Interviewer: What stands out at this site on the tellurite resistance protein TerB?

Designer: A methionine on one of the target's helices, which several side chains of the starting minibinder gather around. All structures and outcomes here come from a prediction model, so real binding may differ.

Interviewer: The target is MEQRLTDEERLTLKTGAFGAVFLVSNAEPGMFAMIKESVAASGALNDASGVVKEALTSGPLPQLPRDSALEVESVVLPALARAVDILRAKSPGDLAVYRQVVLAAADRVAEAHRGVVPAEAAVIERIRGALAEPA

The starting binder is SKEEKEEEAFEEIIRFLGIDPGSIEYFVLRFFFVQYIEREDFSGMSPEELRRFARRQLRRFRRQ

Co-folded model of the target and the binder:
Amino acid sequence: MEQRLTDEERLTLKTGAFGAVFLVSNAEPGMFAMIKESVAASGALNDASGVVKEALTSGPLPQLPRDSALEVESVVLPALARAVDILRAKSPGDLAVYRQVVLAAADRVAEAHRGVVPAEAAVIERIRGALAEPA
Amino acid sequence: SKEEKEEEAFEEIIRFLGIDPGSIEYFVLRFFFVQYIEREDFSGMSPEELRRFARRQLRRFRRQ
Repeated sequence: MEQRLTDEERLTLKTGAFGAVFLVSNAEPGMFAMIKESVAASGALNDASGVVKEALTSGPLPQLPRDSALEVESVVLPALARAVDILRAKSPGDLAVYRQVVLAAADRVAEAHRGVVPAEAAVIERIRGALAEPA
Repeated sequence: SKEEKEEEAFEEIIRFLGIDPGSIEYFVLRFFFVQYIEREDFSGMSPEELRRFARRQLRRFRRQ
């Protein structure tokens, strides 16, 4: 497991993980919600190790579209699928870690909103689908 | 400047929460903060007003 990810690959992992969590952070506006969501997500993402942890704690932050959740989703879901492909090729032992911490973080953000609304549940299932390996 | 005002507010948040640079909490919070400020307009707040606003939200968070 000595194969290093490139800067672009680390950004892809970051885009997938942070973007997924942001997708689940819903229309609850304001700085209070932002703080709650970031603390909740961090609780799960702290389980990251190896190249996944390195990707999430180094380099530039991803930039997401500002206009709509659908535009954000159109960037994030492909990034999750690409992150899976990158890890399968370069660090397959970390693939399970990536899937686990992303999904756990998404769940924690949804729970921080005092219940998971149907829209959040649907987004989480799409995130789960993007992280699944093709047969 | 706008960037300096926003950075000072972010620093207030991480200091209040005890978040170390380089931690995953730091990167997650920085990411969320950037998304938040890109979607809000703080041009009408002075740096001090924004820091006070942030501190009010932090106290609210801690009370939970």

We begin with G to P at position 22, Q to I at 35 and R to H at 39. Binder G22 grazes target T57, Q35 and R39 meet target F22, and R39 hydrogen-bonds to target P65's backbone. What happens to binding?

Designer: It is predicted to weaken sharply. P22 and I35 keep their predecessors' contacts, but H39 finds no steady partner, perhaps for lack of reach.

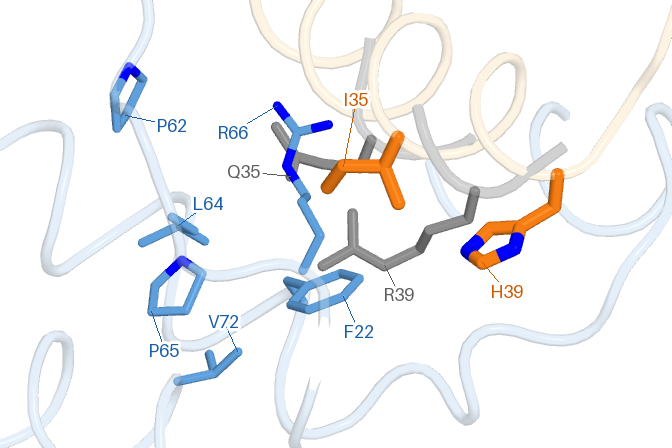
R to H at 39 and Q to I at 35 near target F22, P65 and R66, with old side chains gray, new ones orange and target residues blue. Here and below, any dashes link polar atoms that lie close in one sampled model; the discussion ignores those that don't recur across predictions.

Interviewer: Next come E to Q at position 11, A to V at 54 and F to Y at 61. Binder E11 has no steady contact, A54 touches target M31, and F61 lies against target F32, I35, K36 and V39. A stronger partner?

Designer: Yes, in the model, and it becomes the running best. V54 stays on M31, and Y61 keeps all but V39. Valine may fit the methionine more snugly, but the swaps share the credit.

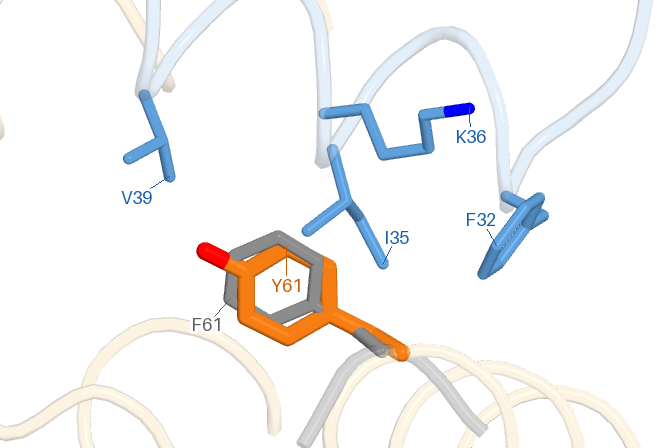
F to Y at 61 beside target F32, I35, K36 and V39.

Interviewer: Binder F27 rests on target F18, T57 and S58. How does F to Q at position 27 fare?

Designer: About equally, by prediction, so it isn't adopted. Q27 loses S58 but hydrogen-bonds to target K14. The ring seems dispensable.

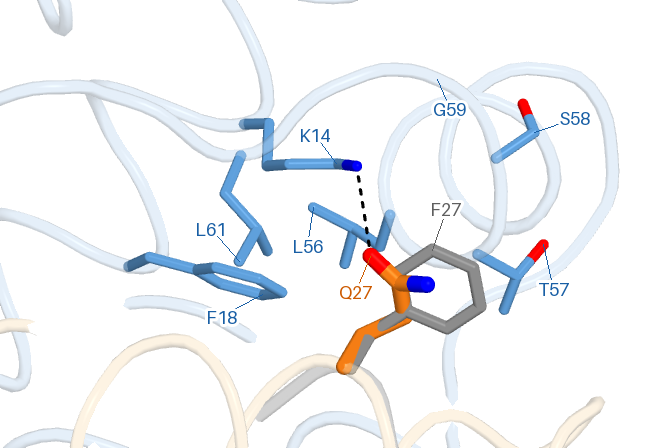
F to Q at 27 near target K14, F18 and T57.

Interviewer: Take G to E at position 22, E to M at 25 and R to K at 39. Binder G22 skims target T57, E25 touches S42 and hydrogen-bonds to N46, and R39 engages F22 and P65. Does the hold change?

Designer: The model says it loosens. E22 still skims T57, M25 drops the N46 bond, and K39 merely brushes target R66. The lost hydrogen bonds may be responsible.

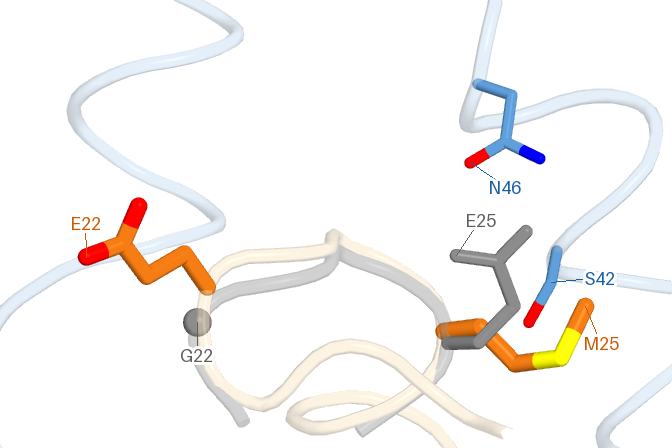
E to M at 25 and G to E at 22, with target S42 and N46.

Interviewer: Now F to H at positions 27 and 32, and F to V at 53. Binder F27 meets target F18, T57 and S58; F32 nestles among V21, F22, S25, M34, E37 and S38; F53 touches M31. Keep or toss?

Designer: Toss; predicted binding worsens. V53 retains M31 and both histidines bond to target backbone, but H32 covers less surface. A polar ring may suit that largely greasy hollow poorly.

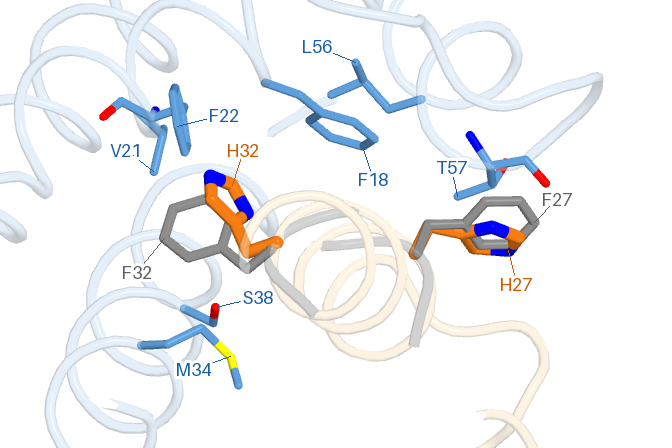
F to H at 32 and 27 near target F18, V21, F22, M34 and T57.

Interviewer: Binder E38 leans on target R66 and hydrogen-bonds to it through its own backbone. What does E to A at position 38 do?

Designer: Nothing notable to computed binding, and the running best stands. Alanine keeps both interactions, suggesting the charge adds little.

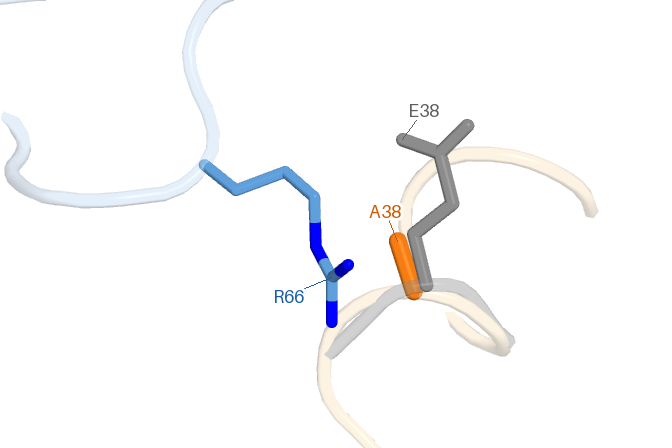
E to A at 38 beside target R66.

Interviewer: Consider Y to D at position 36, R to H at 39 and Q to R at 64. Binder Y36 covers target G30, M31 and M34, R39 meets F22 and P65, and Q64 touches F32 and K36. Is this partner stronger?

Designer: No, much weaker in the model. D36 retains only M34 and sits near target E37, which probably repels it. H39 only grazes target R66, and R64 has no lasting contact.

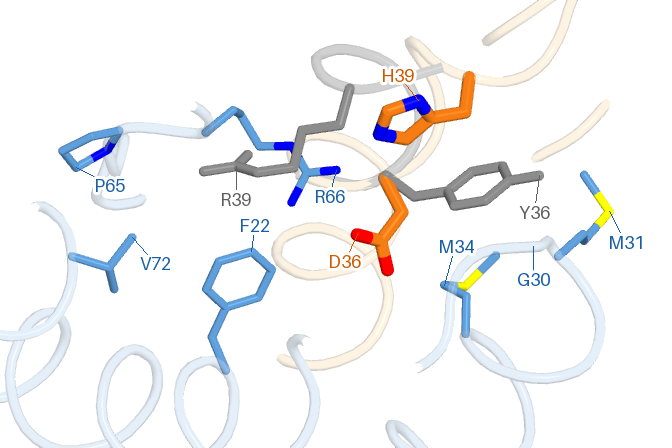
Y to D at 36 and R to H at 39 near target F22, M31, M34 and P65.

Interviewer: Then L to I at position 17, F to W at 32 and E to K at 38. Binder L17 brushes target I35 and V39, F32 fills the hollow by V21, and E38 meets R66. How does that fare?

Designer: Far worse, by prediction. I17 brushes only I35, W32 reaches target V109, and K38 brings positive charge near R66. Binder R39 loses its P65 bond. Crowding or repulsion could explain the decline.

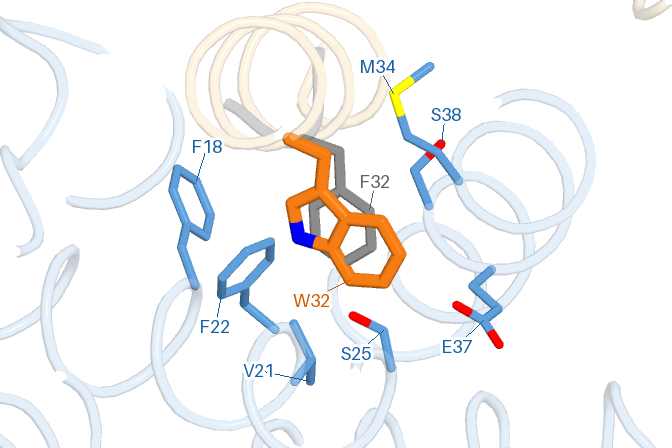
F to W at 32 among target V21, F22, M34 and S38.

Interviewer: Suppose we make F to Y at position 27, F to S at 31 and Y to K at 36. Binder F27 touches target F18, T57 and S58; F31 contacts F18, F22, P62 and L64; Y36 covers G30, M31 and M34. Any difference in hold?

Designer: A large predicted loss. Y27 adds target L61 and K36 forms a salt bridge with target E37, but S31 largely vacates its hydrophobic patch, and binder R39 loses F22 and P65. The new contacts apparently cannot compensate.

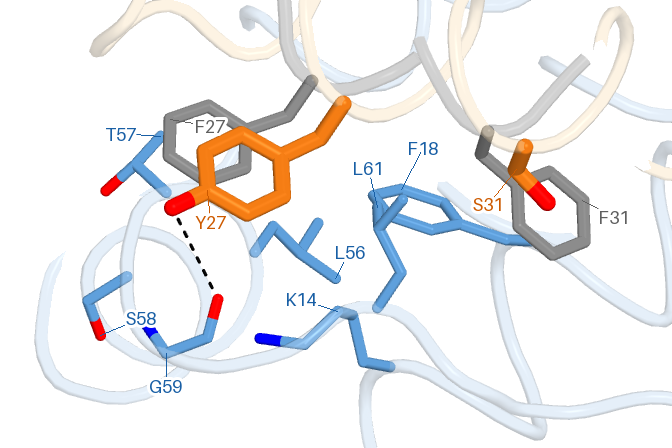
F to Y at 27 and F to S at 31 near target F18, T57 and L61.

Interviewer: Binder Q35 rests against target F22. Q to N at position 35: keep or toss?

Designer: Toss; modelled binding worsens. N35 keeps F22 and hydrogen-bonds to target R66, which also forms a salt bridge with binder E38. These contacts don't explain the loss.

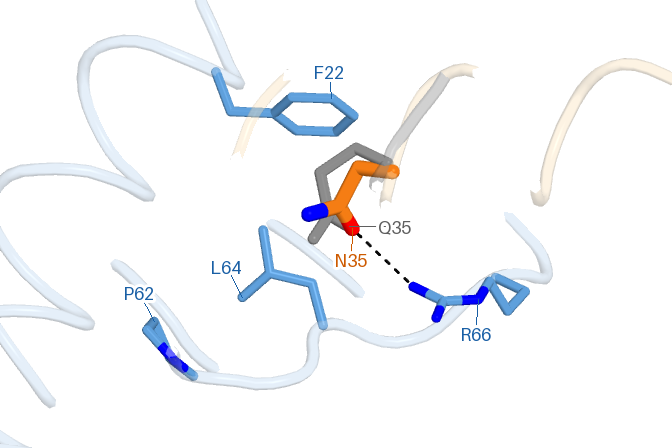
Q to N at 35 near target F22 and R66.

Interviewer: Now F to Q at position 27, L to F at 29 and F to M at 32. Binder F27 meets target F18, T57 and S58, L29 touches S38, and F32 occupies the V21 hollow. What does that do?

Designer: It strengthens predicted binding, giving a new running best. Q27 keeps F18 and T57, F29 extends to target I35 and V39, and M32 contacts V21, F22 and M34. The glutamine is neutral alone, so the gain plausibly comes from F29's broader coverage, M32's flexibility, or both.

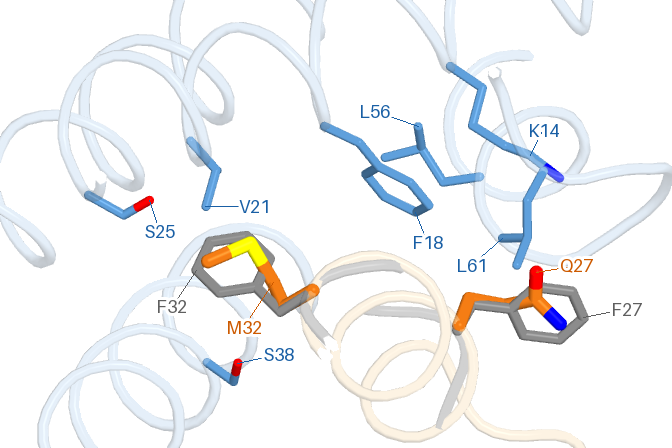
F to M at 32 and F to Q at 27 near target F18, V21 and S38.

Interviewer: Binder Y61 spans target F32, I35, K36 and V39. Does Y to E at position 61 make a stronger partner?

Designer: No, the model makes it far weaker. E61 keeps only K36, and binder V54 and Q57 leave target M31. The ring probably anchors the third helix on this hydrophobic surface.

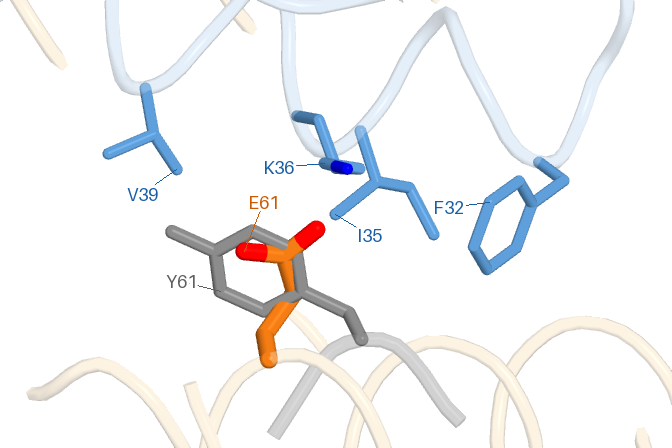
Y to E at 61 beside target F32, I35, K36 and V39.

Interviewer: Take V to A at position 28, F to K at 31 and Y to I at 36. Binder V28 touches target F18, S38 and S42; F31 meets F18, F22, P62 and L64; Y36 covers G30 and M31. How does it compare?

Designer: It fares far worse, and the model cannot place it reliably. Shrinking one hydrophobic side chain and charging another may undermine the interface, but that is conjecture.

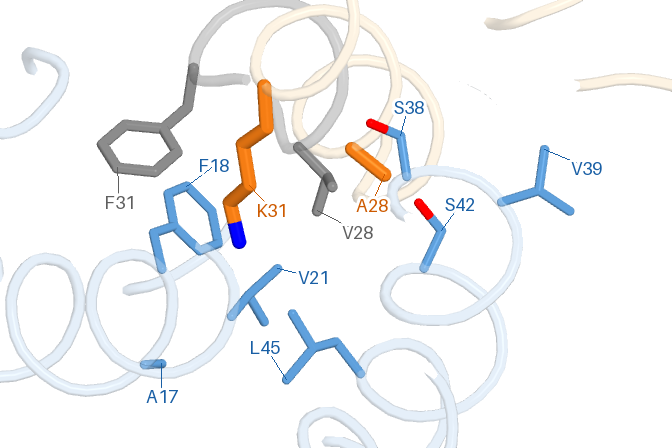
F to K at 31 and V to A at 28, laid onto the earlier design's pose near target F18, V21 and S38.

Interviewer: With binder Y36 on target G30 and M31, does Y to L at position 36 alter the hold?

Designer: Yes, the predicted hold improves, making this the running best. L36 adds target M34, binder F29 also reaches M34, and binder F33 meets both methionines. Compact leucine may let these greasy groups settle together.

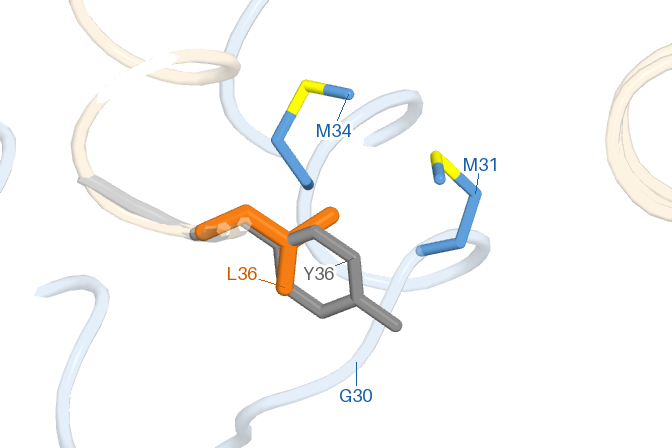
Y to L at 36 beside target G30, M31 and M34.

Interviewer: Next, L to H at position 17, F to Y at 29 and E to D at 40. Binder L17 has no steady contact, F29 touches target M34, S38 and V39, and E40 hydrogen-bonds to G30's backbone. Keep or toss?

Designer: Toss; expected binding worsens. H17 grazes target I35, Y29 retains only S38, and D40 loses the bond. The added hydroxyl or the shorter acid may be at fault.

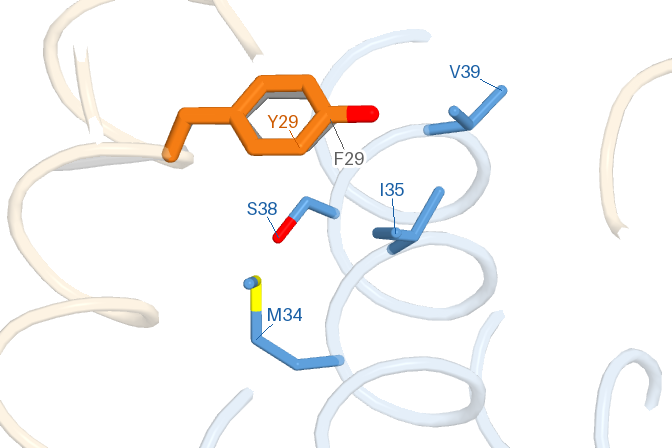
F to Y at 29 near target M34, S38 and V39.

Interviewer: Binder F53 touches target M31. What does F to M at position 53 do?

Designer: Predicted binding holds steady, so the phenylalanine stays. M53 keeps the contact, and either greasy side chain seems adequate.

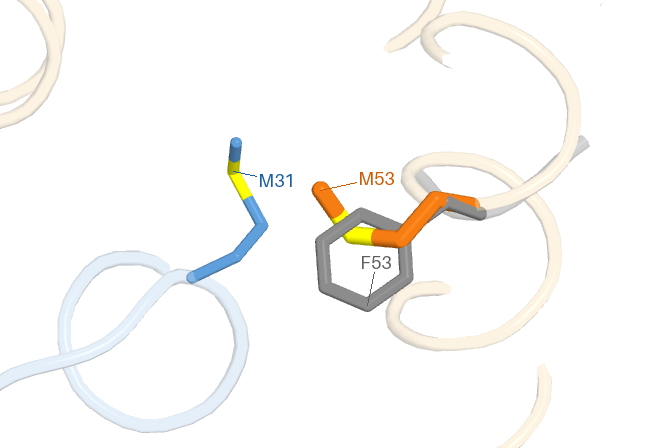
F to M at 53 beside target M31.

Interviewer: Which design is best overall?

Designer: The one carrying Q11, Q27, F29, M32, L36, V54 and Y61. It has a confidently modelled interface and is predicted to bind far better than the start: SKEEKEEEAFQEIIRFLGIDPGSIEYQVFRFMFVQLIEREDFSGMSPEELRRFVRRQLRRYRRQ

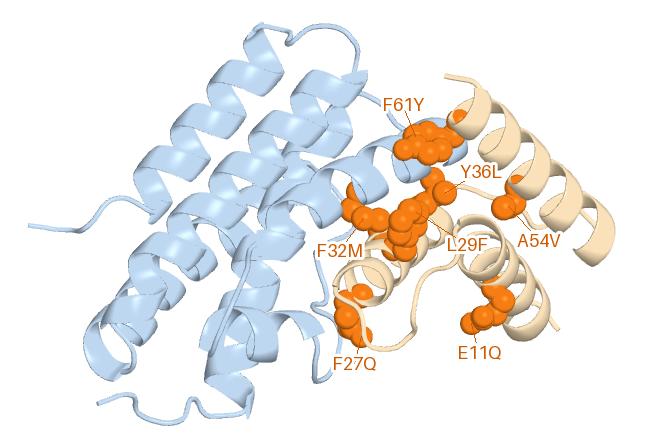
The final complex, with the target pale blue, the binder pale orange and the changed side chains as orange spheres.

Interviewer: So what does this target want?

Designer: The predictions favor hydrophobic coverage from the binder's second and third helices. Single swaps support leucine at 36 against target M31 and M34, an aromatic ring at 61 against target F32 and I35, and glutamine over asparagine at 35. Grouped swaps suggest, less firmly, V28 and F31 by target F18, F29 by target V39, and M32 by target V21, with binder E25, R39 and E40 supplying hydrogen bonds. Positions 27, 38 and 53 allow some latitude. The predictions disfavor small or charged replacements on the greasy patches, shorter side chains at 39, and like charges near target E37 or R66.